# Designing a nanobody against an Erysipelothrix PRD domain-containing protein

Target, a PRD domain-containing protein from Erysipelothrix (possibly one domain of it): MEERLKVLRENNIIDQDVHDYCLNVYEGIIKREGLDSSAAEVLLTHLAMATQRIRNDDVVNAMDDFILDEIKMFADFERVQVLTTEILTDGVVEFPDSEMQFIWLHLSNVLRENGGDN

Starting nanobody: QVQLAESGGGLVQAGGSLRLSCAASGRISDFQIMGWFRQAPGKERDFVAGINTRDGSTYYADSVKGRFTITRDNYKNTLYLQMDSLKPEDTAVYYCKGQERDPDTRYAKPVWGQGTLVTVSS

Predicted structure:
């Protein structure tokens, strides 16, 4: 995990404070919750890229409502929302709803991989 | 930069209640997300509760769900944490936090209060 963020920083893909933000999310939330996995690596890579994209004023289109409805039917969606809220409160950019929705998607995958059934 | 100041901490017996206040020196509408965190002695700082200022949605850590309630008053620029059915394990310094957004850019930054001590005796 830390090595992936280091590579992004060293190649100037992300700024230093974006790197530090994502490392703090890894150390302070992901590891604390016992969620360290390959899905967590994907989540944190996405978070780093999304944060840098937002800083560069390069936002994505909103997620399809059908896909969003599928995410909201995840049994552990309330935990997804709690974790997302905690992650975003440390953020160095204002996350638009479209980017927050993709964080929900990636966190859903993290929770499914770490024993969240359905 | 908006400043945050907590108050309302103190000593309370288990089963008791406290209400914490977090006064902002500016408008809380300048925050995207606000929340409460706590740090027990010798432990890492933990998330307690959060509120999305745009839609008013609230979120709670499992350890406090059903016992704690986060609210806000946009008129008074104050965030509240109502803590009911307190337990000794709720003993911690409680911090108010917000992610203050810049109205003219996409930049934001976390802003912390100074903390207020809550002690729950058995």
């Amino acid at each position: 995990m830390e090595e992936r963020l280091k590579v992004l920083r060293e190649n100037n893909i992300i700024d230093q404070d974006v790197h530090d933000y994502c490392l703090n999310v890894y150390e302070g939330i992901i590891k604390r919750e016992g969620l360290d996995s390959s899905a967590a690596e994907v989540l944190l890579t996405h978070l780093a890229m999304a944060t840098q994209r937002i800083r560069n004023d390069d936002v994505v289109n909103a997620m399809d409502d059908f896909i969003l409805d599928e995410i909201k039917m995840f049994a552990d969606f309330e935990r997804v929302q709690v974790l997302t809220t905690e992650i975003l409160t440390d953020g160095v950019v204002e996350f638009p709803d479209s980017e927050m929705q993709f964080i929900w998607l990636h966190l859903s995958n993290v929770l499914r991989e770490n024993g969240g059934d359905n | 930069q908006v400043q945050l100041a907590e108050s309302g901490g103190g000593l309370v017996q288990a089963g008791g209640s406290l209400r914490l206040s977090c006064a902002a020196s500016g408008r809380i509408s300048d925050f995207q997300i606000m929340g409460w965190f706590r740090q027990a002695p010798g432990k890492e700082r933990d998330f307690v509760a959060g509120i999305n200022t745009r839609d008013g949605s609230t979120y709670y850590a499992d350890s406090v769900k059903g016992r704690f309630t986060i609210t806000r008053d946009n008129y008074k620029n104050t965030l509240y944490l109502q803590m009911d059915s307190l337990k000794p394990e709720d003993t911690a310094v409680y911090y108010c936090k917000g992610q203050e957004r810049d109205p003219d850019t996409r930049y934001a930054k976390p802003v912390w209060g100074q903390g207020t001590l809550v002690t729950v005796s058995s």

The site centres on a target helix carrying Glu78 through Asp90 and the following loop, Gly91 to Pro96. Target Asp97, Ile54 and Arg55 lie nearby. The nanobody covers the helix with framework residues Phe37 and Phe47, Ile33 of CDR1 and Tyr59 of CDR2, while CDR3 runs along the loop. Numbering is sequential along each chain and follows no antibody scheme.

All structures and outcomes here reflect how a structure prediction model sees the interface, and none comes from an experiment. Each mutant is made from, and compared with, the best design so far, called the baseline.

## The helix face and the loop beside it

Tyr59Thr + Arg101Asp + Pro110Leu underperforms the starting design in silico by a wide margin. In the baseline, binder Tyr59 lies across target Gln81, Val82 and Thr85, Arg101 forms a salt bridge with target Glu94, and Pro110 rests on target Asp90. The mutant cannot be placed reliably. Lost aromatic cover and charge repulsion are plausible causes, but no change is isolated.

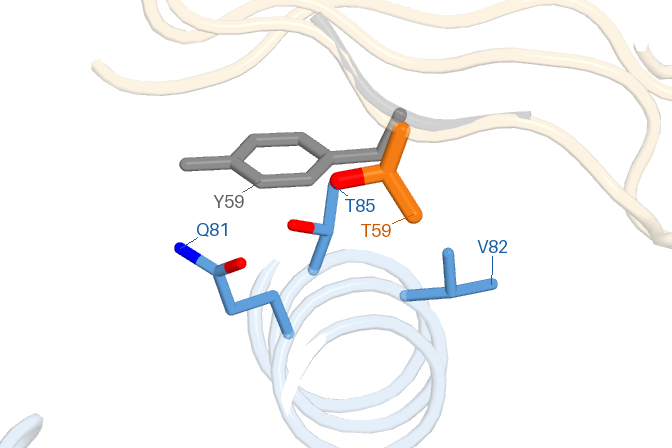
Tyr59Thr laid onto the earlier pose, with the old side chain gray, the new one orange, and target Gln81, Val82 and Thr85 blue. Each close-up shows one of several predicted models, with close polar atoms joined by dashes; the text follows the consensus of the predictions, so the two can differ.

Lys109Arg performs on a par with the baseline and is not kept. Either side chain at this CDR3 position only grazes target Gly91, so the swap preserves the positive charge and adds no interaction.

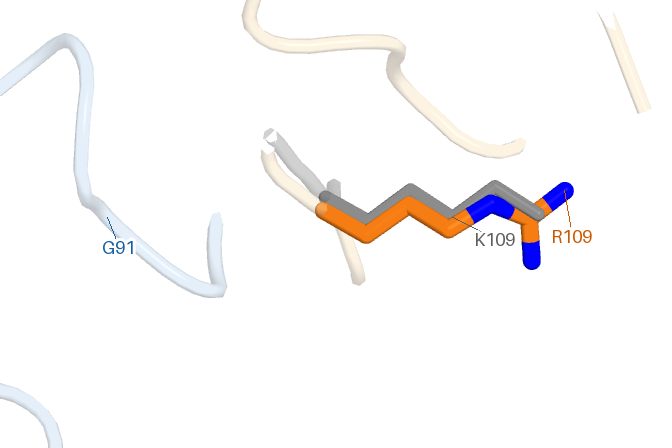
Lys109Arg beside target Gly91.

With Ile33Gln + Tyr107Asp + Ala108Leu, the design greatly underperforms in silico. Binder Ile33 normally sits against target Leu88 and Thr89, Tyr107 leans on target Arg55, and Ala108 touches target Val93 while pairing backbone to backbone with target Val92. No dependable pose emerges. The polar replacements may give up useful packing, or leucine may disturb the backbone pairing.

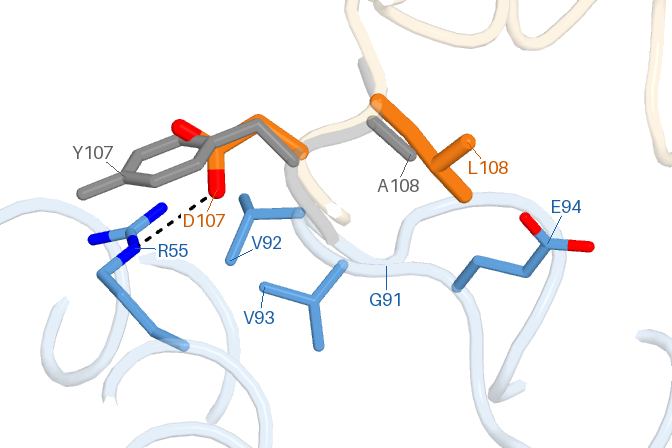
Ala108Leu and Tyr107Asp with target Arg55 and the loop from Gly91 to Glu94.

Gln32Met + Pro110Asn also underperforms heavily. Binder Gln32 lies against target Glu94 and hydrogen-bonds to the backbone of target Phe95, a role for which methionine lacks the amide. Asparagine replaces the rigid ring beside target Asp90. Either loss could explain why the mutant's placement is uncertain.

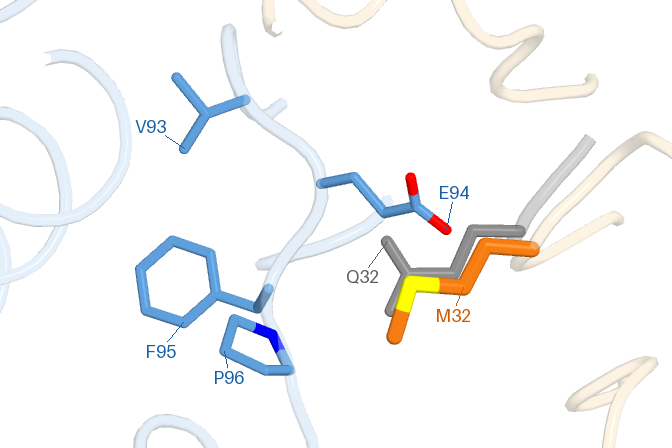
Gln32Met near target Val93, Glu94, Phe95 and Pro96.

Ile33Val outperforms the starting design in silico and becomes the baseline. The binder's valine meets target Leu88 and Thr89, just as isoleucine does. It remains branched and nonpolar but is one carbon smaller, which may ease the fit against the helix. The unchanged partners do not themselves explain the gain.

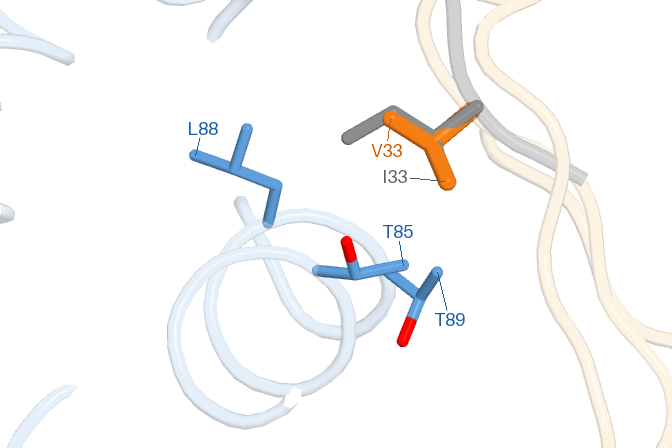
Ile33Val facing target Thr85, Leu88 and Thr89.

The mutant Gln99Ala + Tyr107Trp + Ala108Val underperforms this baseline by a large margin. Before the changes, binder Gln99 rests on target Gly91, Tyr107 on target Arg55, and Ala108 along target Val92 and Val93. Afterwards the model finds no convincing arrangement. Extra bulk around the paired backbones could be responsible, as could the shortened side chain at 99.

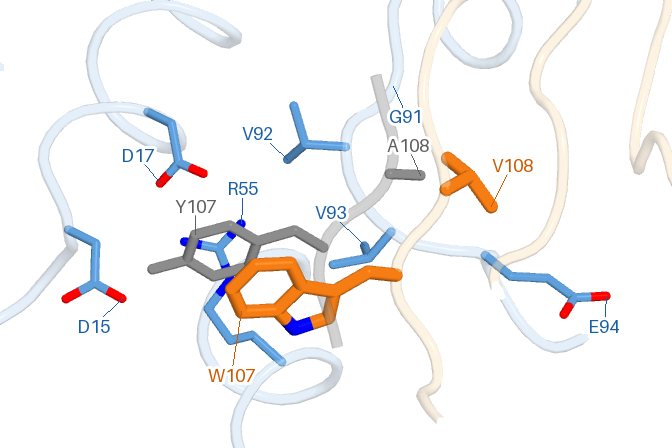
Ala108Val and Tyr107Trp among target Asp15, Asp17, Arg55 and Gly91 to Glu94.

Val33Ile + Tyr59Trp + Arg101Ser strongly underperforms in silico, and its pose is unresolved. Isoleucine fits against target Leu88 and Thr89 in the starting design, so the reversion is unlikely to be the whole cause. Tryptophan may not match tyrosine's seat on target Gln81, Val82 and Thr85, and serine cannot maintain the salt bridge to target Glu94.

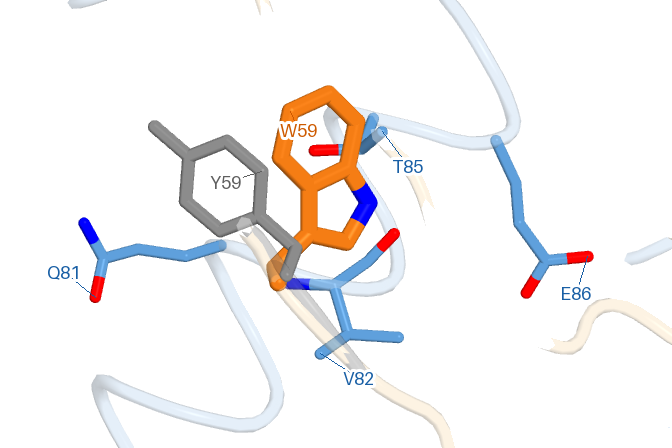
Tyr59Trp laid onto the earlier pose, over target Gln81, Val82, Thr85 and Glu86.

## The end of the helix, around target Thr89 and Gly91

Lys109Arg, now on the Val33 baseline, again comes out level and is set aside. Arginine, like lysine, makes only glancing contact with target Gly91, which suggests that this side chain lies at the margin of the interface.

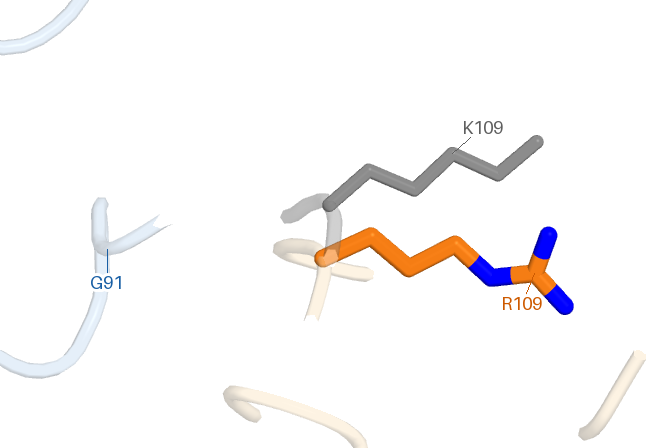
Lys109Arg next to target Gly91.

On its own, Pro110Leu underperforms severely in silico. Binder Pro110 sits against target Asp90, and with leucine there the complex is no longer predicted with confidence. Proline restricts its own backbone, so it may hold the end of CDR3 in shape as well as supplying contact. That would fit both earlier mutants that replace it, without clearing their other changes.

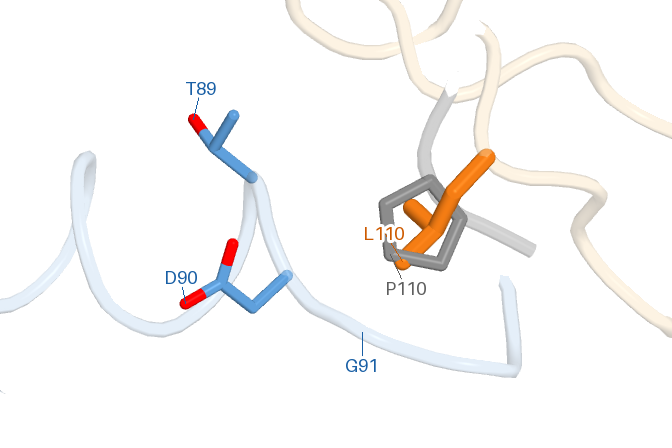
Pro110Leu beside target Thr89, Asp90 and Gly91.

Gln99Pro + Tyr107Met outperforms the baseline in silico, and both changes are carried forward with Val33. Binder Pro99 lies against target Thr89 where glutamine meets target Gly91, and Met107 retains the contact with target Arg55. Elsewhere, binder Phe37 now reaches target Thr89 and binder Pro110 reaches target Gly91. A stiffer CDR3 may seat the nanobody more closely around the helix end, though the credit cannot be divided between the changes.

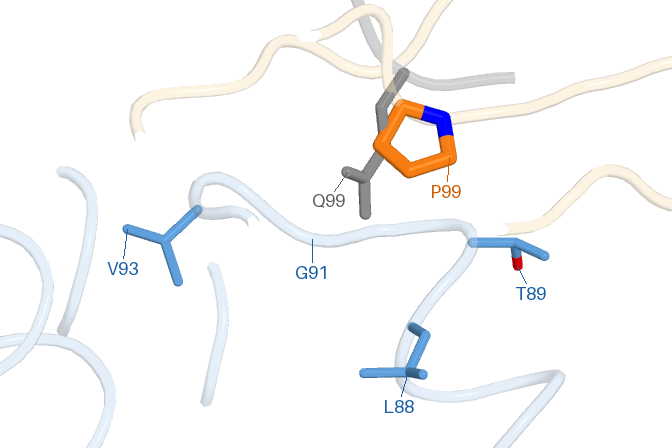
Gln99Pro with target Leu88, Thr89, Gly91 and Val93.

Gly35Arg underperforms the new baseline by a wide margin. Binder Gly35 just brushes target Thr89, and the arginine mutant has no trustworthy pose. The likely reason is a lack of room for a long, charged side chain over the helix. A glycine that makes little contact does not necessarily mark a cavity to fill.

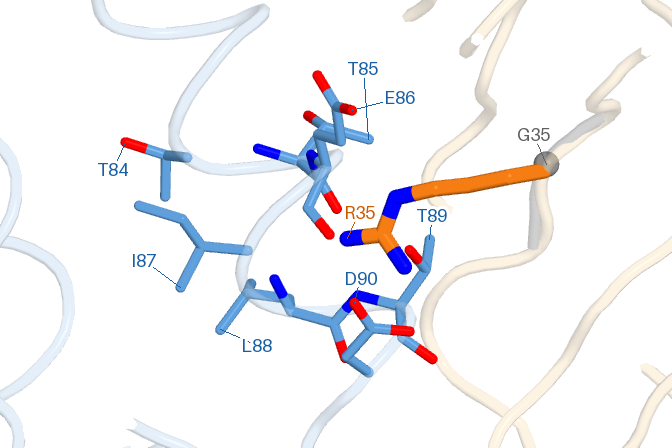
Gly35Arg laid onto the earlier pose, against target Thr84 to Asp90.

## The target loop and the surfaces flanking it

For Arg54Leu + Gly98Ile + Ala108Gly, the result is severe underperformance in silico. Leucine cannot reproduce binder Arg54's salt bridge with target Glu94, and isoleucine adds bulk where Gly98 skims target Thr89. Glycine at 108 removes the methyl group beside target Val92 and Val93 and may loosen the paired backbone. With the mutant's position uncertain, any of these could contribute.

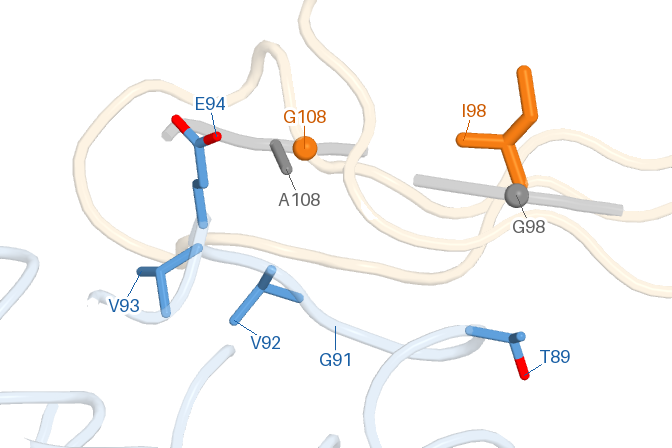
Ala108Gly and Gly98Ile laid onto the earlier pose, near target Thr89 and Gly91 to Glu94.

Gly35Leu + Tyr59Asn + Arg106Asp greatly underperforms, and the nanobody docks differently. Its residue 35 moves from target Thr89 to Asp69. Residue 59 leaves target Gln81, Val82 and Thr85 to touch target Met73 and hydrogen-bond to the backbones of target Lys72 and Phe74. Binder Asp106 has no consistent partner, whereas arginine meets target Ile54 and pairs its backbone with target Glu94. The new contacts seem to be a poor substitute for the original site.

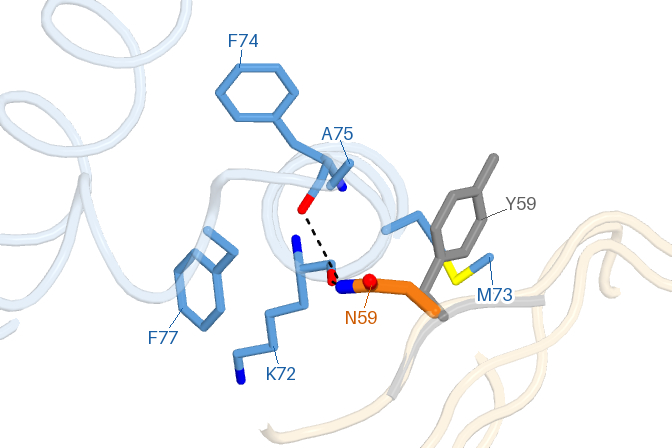
Tyr59Asn with the old binder laid onto the new pose, near target Lys72, Met73, Phe74, Ala75 and Phe77.

Gln32Asn + Lys97Asn + Arg101His underperforms heavily in silico, leaving no reliable pose. The shorter Asn32 may miss the backbone of target Phe95, which Gln32 reaches. Neutral Asn97 cannot form Lys97's salt bridge with target Asp90, and histidine offers target Glu94 less reach and charge than arginine. Polarity alone is apparently not enough across this set of positions.

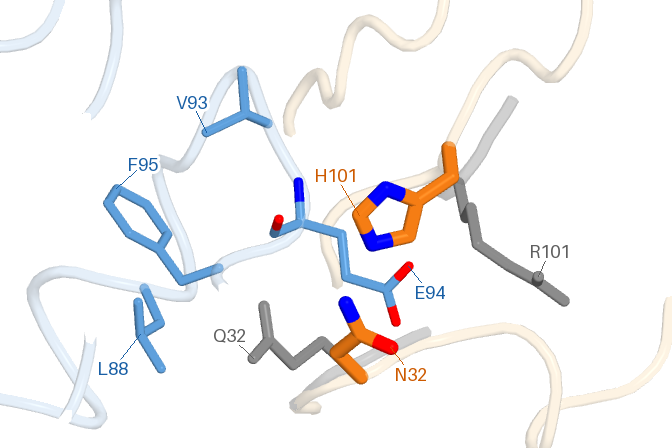
Gln32Asn and Arg101His laid onto the earlier pose, with target Leu88, Val93, Glu94 and Phe95.

The pair Pro99His + Arg101Phe likewise underperforms by a large margin. Histidine replaces the compact proline against target Thr89, and phenylalanine puts a nonpolar ring where arginine meets acidic target Glu94. The model cannot settle on a complex, so crowding, altered loop shape and lost charge all remain possibilities.

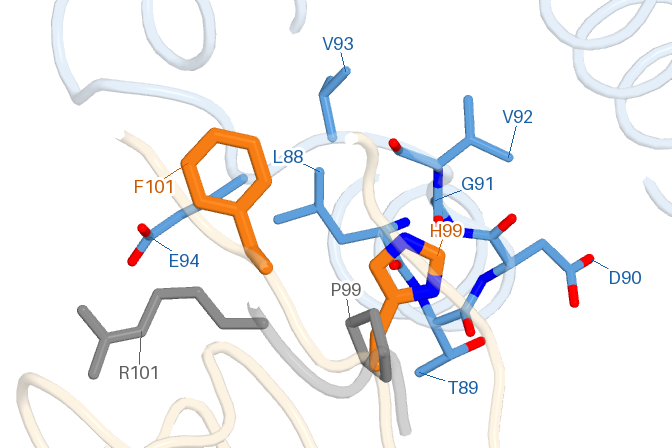
Pro99His and Arg101Phe laid onto the earlier pose, along target Leu88 to Glu94.

Gly35Asn + Gly50Val + Met107Val strongly underperforms in silico and cannot be positioned with confidence. The binder's glycines at 35 and 50 lightly touch target Thr89 and Thr85 respectively, so added side chains may hold the nanobody off the helix. Valine may also be too short to replace methionine against target Arg55.

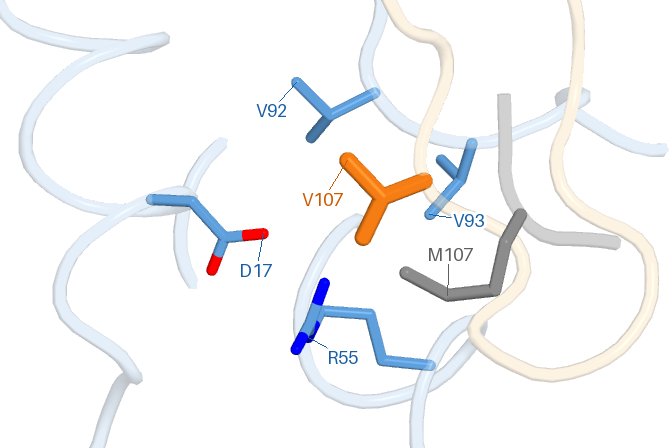
Met107Val laid onto the earlier pose, near target Asp17, Arg55, Val92 and Val93.

## CDR3 along target Val92 and Arg55

Ala108Gln + Lys109Gln underperforms the baseline in silico. Binder Gln108 keeps alanine's backbone pairing and its contacts with target Val92 and Val93. It also touches target Glu94 and hydrogen-bonds to the backbones of target Gly91 and Val93. Binder Gln109 still only grazes target Gly91, while Pro110 loses its contact there. The added bonds may not repay the cost of accommodating glutamine, although the lost charge at 109 could matter too.

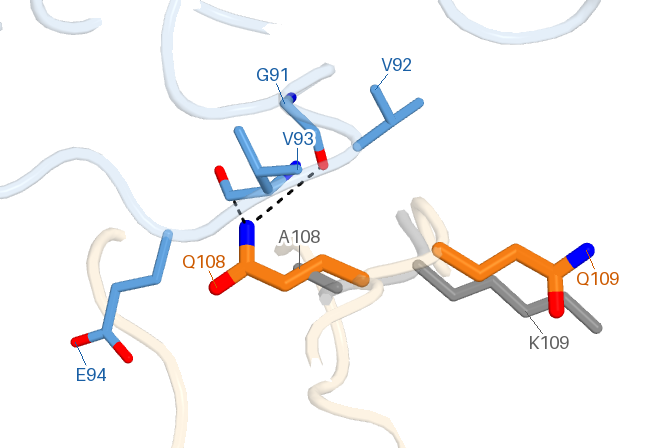
Ala108Gln and Lys109Gln along target Gly91, Val92, Val93 and Glu94.

Ile28Leu + Met107Tyr + Lys109Arg outperforms the baseline in silico, and all three changes are kept. Binder residue 28 has no lasting target contact in either form, the restored Tyr107 takes methionine's place on target Arg55, and Arg109 brushes target Gly91. Nearby, binder Arg106 gains a hydrogen bond to the backbone of target Glu94. Lys109Arg alone is neutral on earlier baselines, which points tentatively to tyrosine's flat ring suiting Arg55 or to an indirect effect of Leu28 on CDR1.

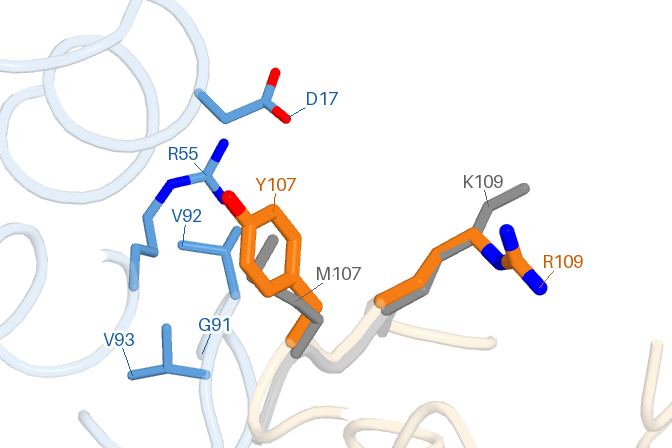
Met107Tyr and Lys109Arg with target Asp17, Arg55, Gly91, Val92 and Val93.

## The whole interface

The best design carries Ile28Leu + Ile33Val + Gln99Pro + Lys109Arg. It far outperforms the starting nanobody in silico, and its interface is predicted with confidence.

Final nanobody: QVQLAESGGGLVQAGGSLRLSCAASGRLSDFQVMGWFRQAPGKERDFVAGINTRDGSTYYADSVKGRFTITRDNYKNTLYLQMDSLKPEDTAVYYCKGPERDPDTRYARPVWGQGTLVTVSS

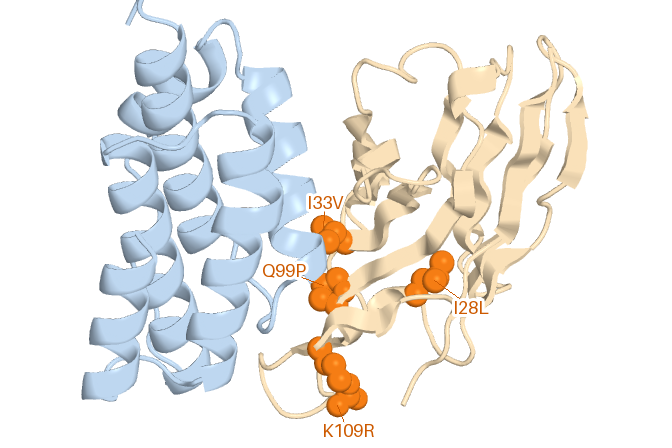
The final complex, with the target pale blue, the binder pale orange and the side chains that differ from the start as orange spheres.

Over the target helix, the predictions favor aromatic and compact nonpolar side chains. Binder Phe37, Phe47 and Tyr59 cover its face, although the phenylalanines are never varied. Valine is preferred to isoleucine at 33, and Pro99 and Pro110 fit around target Thr89 to Gly91.

Along the target loop, the favored design pairs the backbones of binder Arg106 and Ala108 with target Glu94 and Val92. It also offers the Gln32 amide to target Phe95 and lays Tyr107 on target Arg55, where methionine is tolerated too. Positive binder side chains answer the target's acids: Lys65 meets Glu78, Lys97 meets Asp90, Arg101 and Arg106 meet Glu94, and Arg54 meets Asp97.

The clearest changes to avoid are Pro110Leu and Gly35Arg, each of which underperforms heavily alone. With less certainty, because the evidence comes from combined changes, the predictions also favor keeping glycine at binder positions 50 and 98 and alanine at 108, and they disfavor giving up Gln32, Tyr59 or the positive charges that face the target's acids.